# Designing an antibody Fv against a gamma-glutamylcyclotransferase family protein

How can a binder cover hydrophobic side chains while satisfying the charges and backbone groups beside them? This site, on a gamma-glutamylcyclotransferase family protein from Synechococcaceae, poses that problem with a mix of aromatic rings, leucines and arginines, mostly in loops. All structures and outcomes here are computed predictions, plausible but untested by experiment.

Target sequence: MFVYGSLKRGERFHHQLAGATFEGTAELQGLELYDLGPFPMAIANAQAETPVNGELYRLNAQQLQALDHFEGAPRLYQRTLHVLADCREAWVYLGTRQQVRFVRAIPSGCWRGSDRHQPAAREGQGNGQT

Starting Fv: VH: QVQLQESGPGLVKPSETLSLTCTVSGFSVSDFNLHWVRQAPGKGLEWLGVIEDDGTTTYNTPFTSRLTISVDTSKNQFSLKLSSVTAADTAVYYCAREEQLVILHWGQGTLVTVSS VL: EIVLTQSPDFQSVTPKEKVTITCRASQSVRYWLHWYQQKPDQSPKLLIKYIFALMSGIPSRFSGSGSGTDFTLTINSLEAEDAATYYCQQNSSYIYTFGQGTKLEIK

This is the structural model for those sequences.
């Protein structure tokens, strides 16, 4: 499983991967990353030039089923098989282009939850930022 | 200009089928997830169901045997049919479009009264 | 089914006061908790998506907070036009649900 958002180490929902084996950091090509605000969504795009950065985990069947439920698959995210930069295959949770319509891209391919938690004060969320 | 507008009979007899149409403009019904939500007079919002862009339907549990949501791509419309209605089905009915996994665009609502 | 329980059901408030509305989910809903405002004889209006993301055109006196199961809508300085019914809504499951609503009235 390749994770690129709130399931990463140090992120809000990493505990959902409790018991899974961490297999290191990785990059995944052919994706575009989008900023929904509190969390990201990646979509497939074979034309994407910048890889998405994330982490790899080994899951058993029960852990994968629990993660599908948590991610709201297949309705919220779809679990699809993709090829890593080192030619290994990994499952990844993706959205659709419709779901990210009008959403700002993350051109770096690197999402961090600490950069996305906006205070509720003045329009400090920025109209152009979400 | 995303617009949704409900239409249909304002009065339905008990035991009959309530039938509503949502006419949309500014988008294609085949490209978005489309919802029906109702509100009984003086009560809260009640989600009825969704038809997804791939035609998959999901209905709220109390309605699974009575509710049908469908799409007519040629007319750019989607519809609701609720069979075997009672006075408890009297409500304002809203059609709505999901965007970014959130219900965002709403029709103005239409009151349907179930009365003999 | 995920039940959303709002508190209070009704509140009479004075302009310029801080108002807090709570929403408790029977299960974790992650980020999939949204707030709607509905004024009399109008369609619902999305105020806040994903717990705390304020929609464009919504005044900054509105804010959302919380996580997992416990969520709060705050109006820091109530205005007269804020008299409405407020709903939390979740779509973490296939079955969308709304809270029962919180009606705010002006004293």
């Amino acid at each position: 499983m390749f994770v690129y958002g709130s399931l990463k180490r140090g992120e809000r929902f990493h505990h959902q991967l409790a018991g899974a084996t961490f297999e290191g950091t990785a990059e995944l090509q052919g994706l575009e990353l989008y900023d929904l605000g509190p969390f990201p969504m990646a979509i497939a795009n074979a034309q994407a030039e910048t890889p998405v950065n994330g982490e790899l985990y080994r899951l058993n069947a029960q852990q994968l089923q629990a993660l599908d439920h948590f991610e709201g698959a297949p309705r919220l995210y779809q679990r699809t098989l993709h090829v890593l930069a080192d030619c290994r295959e990994a499952w990844v949770y993706l959205g659709t282009r419709q779901q990210v319509r009008f959403v700002r891209a993350i051109p770096s391919g690197c999402w961090r939850g600490s950069d996305r938690h906006q205070p509720a004060a003045r329009e400090g969320q920025g109209n152009g930022q979400t | 200009q995303v617009q949704l507008q409900e239409s249909g009979p304002g009065l339905v007899k008990p035991s009959e089928t309530l039938s509503l149409t949502c006419t949309v403009s500014g988008f294609s019904v085949s490209d978005f997830n489309l919802h029906w939500v109702r509100q009984a007079p003086g009560k809260g919002l009640e989600w009825l169901g969704v038809i997804e862009d791939d035609g998959t339907t999901t209905y709220n549990t109390p309605f699974t045997s009575r509710l049908t949501i469908s799409v007519d791509t040629s007319k750019n419309q989607f519809s609701l049919k609720l069979s075997s209605v009672t006075a408890a089905d009297t409500a304002v009915y809203y059609c709505a479009r999901e965007e970014q996994l959130v219900i965002l665009h709403w029709g103005q609502g239409t009151l349907v009264t179930v009365s003999s | 089914e995920i039940v959303l329980t709002q508190s209070p059901d009704f509140q009479s408030v004075t302009p310029k006061e801080k108002v807090t509305i709570t929403c408790r989910a029977s299960q974790s809903v992650r980020y999939w908790l949204h707030w709607y405002q509905q004024k009399p004889d109008q369609s619902p209006k999305l105020l806040i998506k994903y717990i705390f993301a304020l929609m464009s055109g919504i005044p900054s006196r509105f804010s959302g907070s919380g996580s997992g199961t416990d969520f709060t809508l705050t109006i820091n300085s109530l205005e007269a036009e804020d008299a409405a019914t407020y709903y939390c809504q979740q779509n973490s499951s296939y079955i969308y649900t709304f809270g029962q609503g919180t009606k705010l009235e002006i004293k």

Numbering runs sequentially along each chain. Binder residues are marked VH or VL, and all others belong to the target. Each design is built on the current lead and compared with it.

## CDR-H3 and the light-chain aromatics

What does VH E99K + VL Y96G do to the starting design? It is expected to reduce affinity greatly, so the start remains the lead. VH E99 in CDR-H3 rests against target F102, while VL Y96 in CDR-L3 only grazes R75. The variant cannot be placed reliably on the target. Reversing a charge near an arginine-bearing loop could be costly, as could removing a ring that may support the binder's own loops.

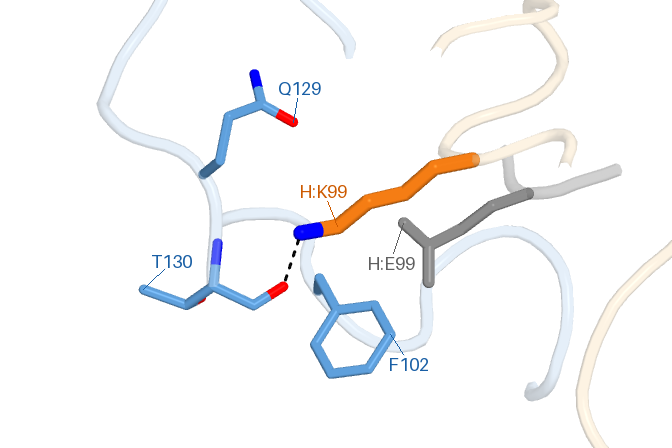
VH E99K near target F102, with the old side chain gray, the new one orange and target residues blue. Here and below, any dashes link polar atoms that lie close in one sampled model; the text follows the consensus of the predictions, so the two can differ.

How does VL W32L + L54N fare? It is a poorer predicted binder and is set aside. VL W32 in CDR-L1 lies against target F39 and L76, whereas VL L54 has no lasting contact. The new binding arrangement is uncertain, but leucine probably covers that hydrophobic patch less well than tryptophan. The second substitution may also contribute.

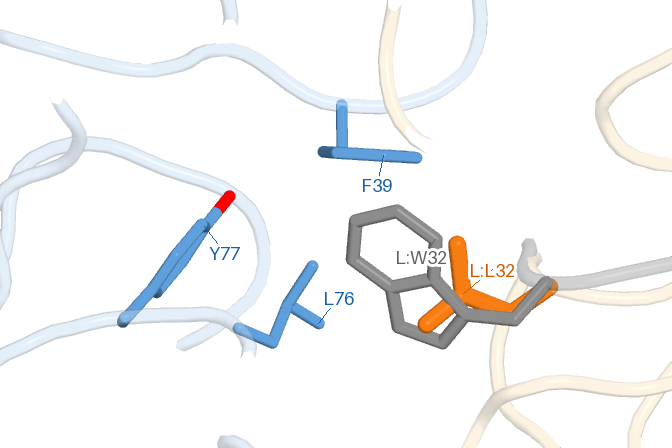
VL W32L beside target F39, L76 and Y77.

What follows from VL Y31R + N91L? Predicted affinity falls sharply, and neither substitution is kept. VL Y31 nestles among target R12, F13, P38 and F39, and VL N91 hydrogen-bonds to R75 through its backbone. No dependable structure emerges for the variant. An arginine may be repelled by target R12, and leucine may distort CDR-L3, but these effects cannot be separated.

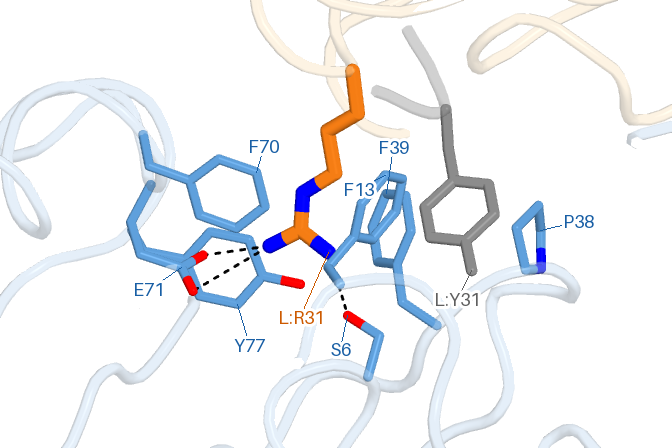
VL Y31R among target F13, P38, F39 and F70.

## CDR-L1, CDR-L2 and their neighbors

What happens with VL R30N alone? It is expected to enhance affinity and becomes the current lead. The arginine lies against target F70 and forms a salt bridge with E71. Asparagine gives up that bridge, keeps the packing and hydrogen-bonds to the F70 backbone. A short amide apparently suits this helix better than a long, flexible cation, whose salt bridge must compete with water.

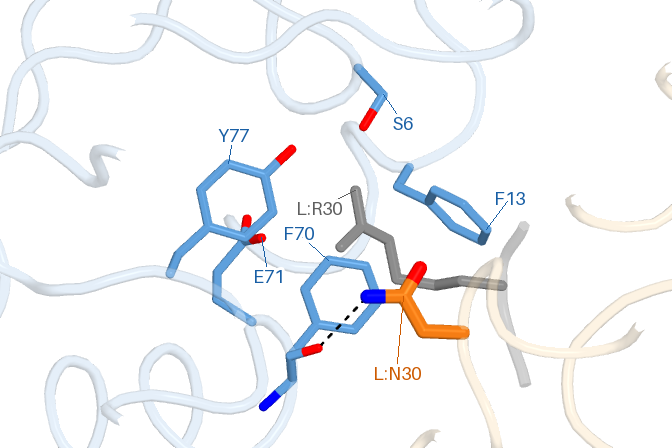
VL R30N next to target F70 and E71.

Where does VL F52E + Y94S stand? It is a much better predicted binder, and both substitutions carry forward. VL F52 touches target R12 and P38. Glutamate retains the P38 contact and forms salt bridges with R12 and R116 as the binder shifts position. VL residue 94 meets target R75 as either tyrosine or serine. Charge pairing is an attractive explanation, although the smaller serine may share the credit.

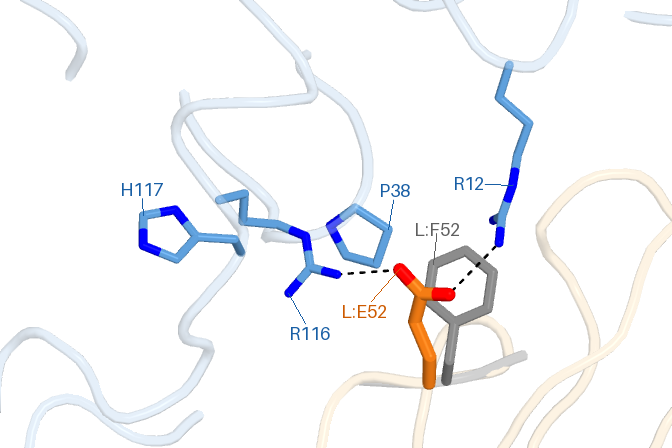
VL F52E with target R12, P38 and R116.

Does VL S56R make a difference? Predicted affinity is about the same, and the lead keeps serine. This CDR-L2 position has no persistent target contact beforehand. The binder shifts, but arginine merely brushes G126 and Q129 near the target's C-terminus, probably too lightly to matter.

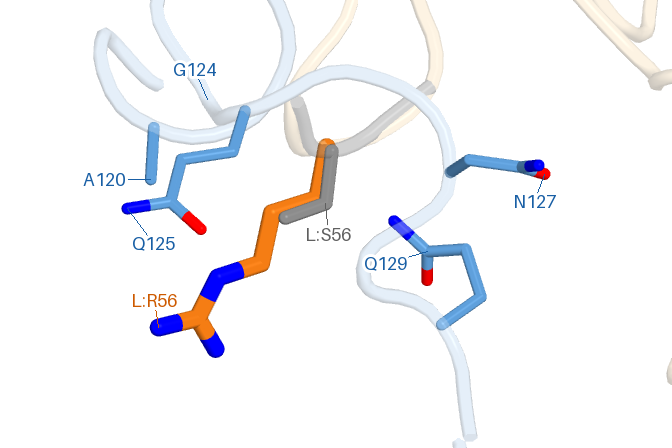
VL S56R near target Q125, N127 and Q129.

What is the effect of VH Q100A + VL Y50H? The pair is expected to reduce affinity substantially and is dropped. VH Q100 hydrogen-bonds to the backbone of target R101 and leans on V103, while alanine scarcely reaches Q99 and V103. VL Y50 covers target L36, P38 and F39, but histidine misses L36. Elsewhere, VH L101 loses target L76 and VL Y31 loses R12. The smaller side chains seem to loosen packing across both chains, with each one's share unknown.

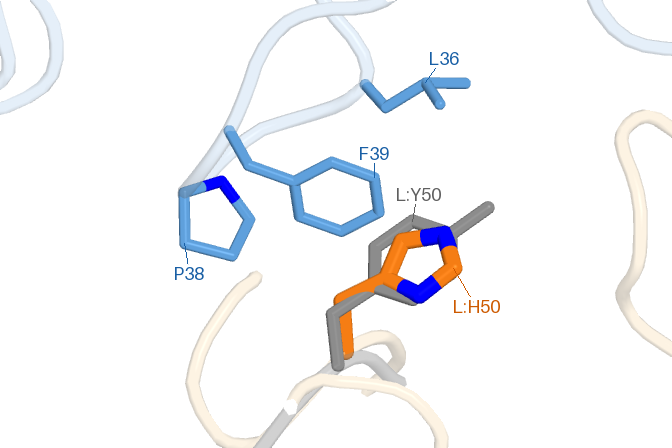
VL Y50H facing target L36, P38 and F39.

## CDR-L3 and the heavy-chain edge

How does VL L54Q + S92H compare? It is expected to enhance affinity greatly and takes over as the current lead. VL residue 54 makes no steady contact in either form. VL H92 preserves serine's backbone hydrogen bond to target R75, while also resting on H69 and hydrogen-bonding to the backbone of H69 and F70. Histidine, a ring that can both pack and hydrogen-bond, is therefore the likelier contributor, though it is not tested alone.

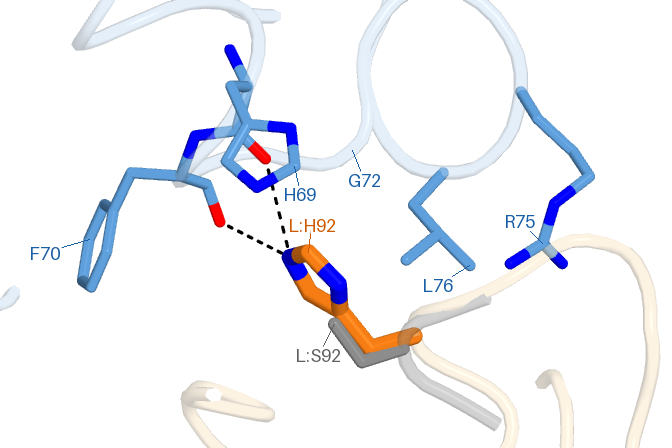
VL S92H alongside target H69, F70 and R75.

What comes of VH L101D? Expected affinity hardly changes, so leucine stays. Both side chains contact target L76 and Q99, and aspartate adds a hydrogen bond to Q99. That bond may just repay the cost of drawing a carboxylate out of water.

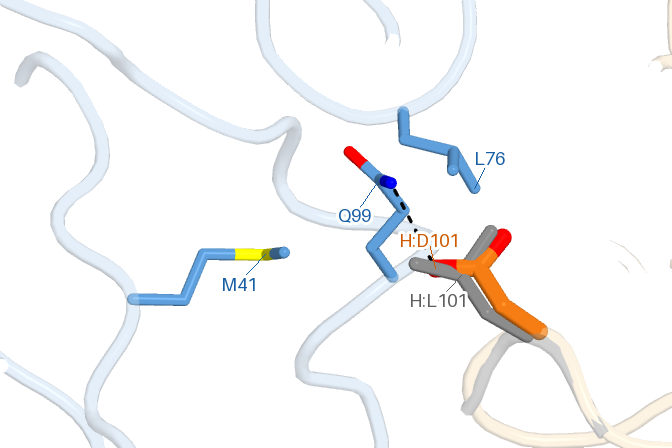
VH L101D with target M41, L76 and Q99.

And VH Q100E, next door? It is a comparable predicted binder, and the lead retains glutamine. Glutamate still touches target V103 but loses the hydrogen bond to the R101 backbone. Either that bond contributes little, or a negative charge near the arginine compensates.

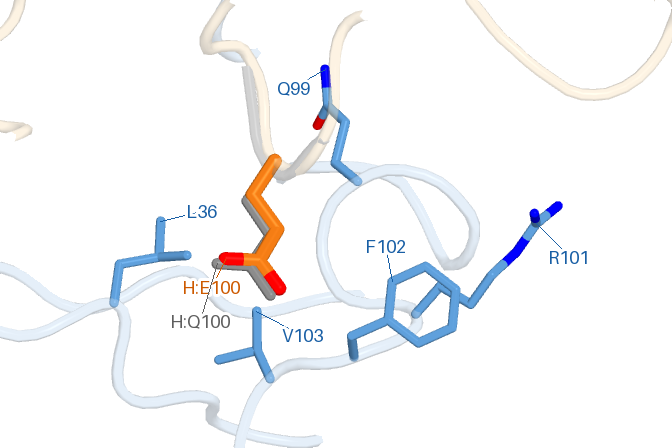
VH Q100E beside target R101, F102 and V103.

What does VH F32D + VL S94G bring? Predicted binding stays level, and the lead is unchanged. VH F32 in CDR-H1 sits against target R101 and F102. Aspartate instead hydrogen-bonds to Q98 and forms a salt bridge with R101, but VH R97 now lies close to that same positive charge. Glycine at VL 94 gives up most of the contact with target R75. Gains and losses plausibly cancel.

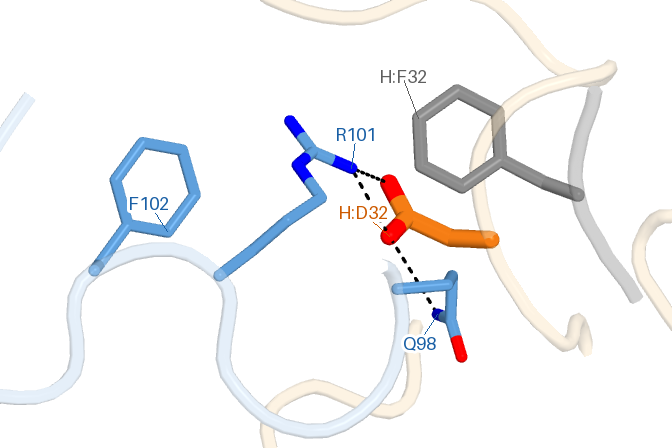
VH F32D near target Q98, R101 and F102.

## Around target H69, R75 and F39

How does VL H92A + S93R perform? It is expected to reduce affinity and is not adopted. Alanine loses histidine's grip on target H69 and F70, only skimming G72, R75 and L76. VL R93 keeps its backbone bond to R75 and adds packing and a hydrogen bond with H69. The binder shifts, VL Y96 gains a hydrogen bond to R75, and VL S94 loses its contact there. Reaching H69 from the neighboring position seems only a partial replacement for the histidine.

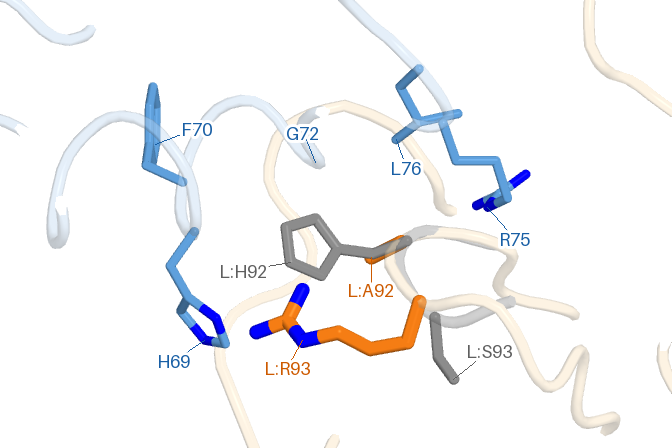
VL H92A + S93R with target H69, F70 and R75.

What about VL N91S + S94Y? This is a far poorer predicted binder, so the lead stands. The local contacts do not explain it, since VL 91 still bonds to target R75 through its backbone and VL 94 still lies against it. Farther away, VL H92 trades packing on target H69 for L76, VH E99 loses F102, and VH L101 loses Q99. One or both substitutions may reshape CDR-L3 enough to disturb the wider interface.

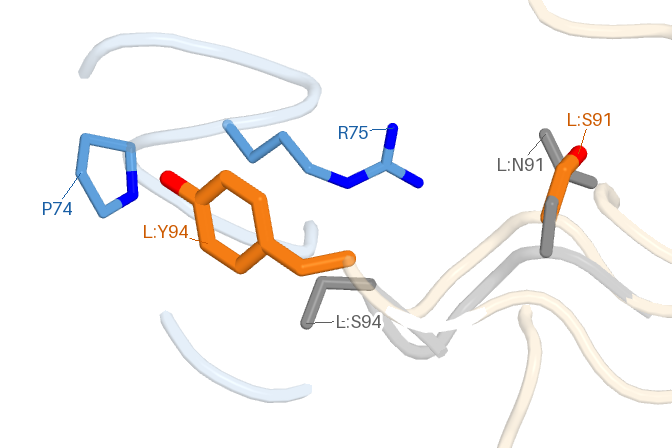
VL N91S + S94Y beside target P74 and R75.

What results from VH D53Y + VL Y31T? Expected affinity drops steeply, and the pair is discarded. VH residue 53 goes from grazing target Q98 to packing against it. In the lead, VL Y31 contacts target S6, R12, F13, P38 and F39 and hydrogen-bonds to the P38 backbone. Threonine keeps only F13 and F39, adding G128. VH Q100 also switches its hydrogen bond from the backbone of R101 to that of F102, and VH L101 loses L76. Removing the well-enclosed tyrosine is the most plausible cause.

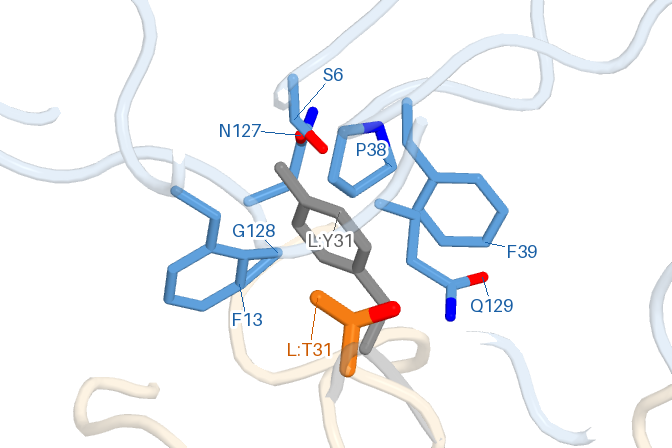
VL Y31T among target S6, F13, P38 and F39.

How does VL H92S + S94Q turn out? It is expected to reduce affinity markedly and is not kept. Serine retains the backbone bond to target R75 but loses histidine's interactions with H69 and F70, while VL Q94 makes only glancing contact with R75. This again points to the histidine, although glutamine may add to the loss.

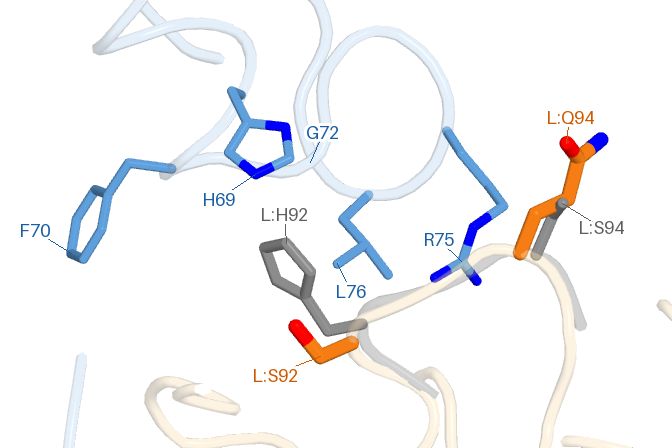
VL H92S + S94Q near target H69, F70 and R75.

## The whole interface

The best design carries VL R30N + F52E + L54Q + S92H + Y94S, with VH unchanged. It is a much better predicted binder than the start, and its interface is modelled with confidence.

Final Fv: VH: QVQLQESGPGLVKPSETLSLTCTVSGFSVSDFNLHWVRQAPGKGLEWLGVIEDDGTTTYNTPFTSRLTISVDTSKNQFSLKLSSVTAADTAVYYCAREEQLVILHWGQGTLVTVSS VL: EIVLTQSPDFQSVTPKEKVTITCRASQSVNYWLHWYQQKPDQSPKLLIKYIEAQMSGIPSRFSGSGSGTDFTLTINSLEAEDAATYYCQQNHSSIYTFGQGTKLEIK

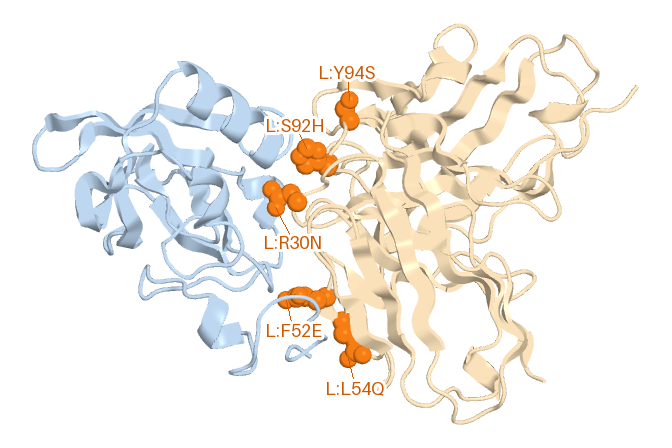
The final complex, with the target pale blue, the binder pale orange and side chains that differ from the start as orange spheres.

The predictions favor large aromatics at VL 31, 32 and 50, covering target P38, F39 and their neighbors. Around them, they favor a short amide at VL 30 for the F70 backbone, an acid at VL 52 for R12, and histidine at VL 92 for H69 and F70. The backbone of VL 91 to 93 holds target R75, preferably with asparagine at VL 91 and a small residue at VL 94. Most of these preferences are inferred from paired substitutions.

VH F32, E99, Q100 and L101 cover the target's Q99 to V103 stretch, where acids at VH 32, 100 and 101 appear tolerated without predicted gain. The predictions argue against positive charge at VH 99 or VL 31, shrinking the central aromatics, and giving up VL H92.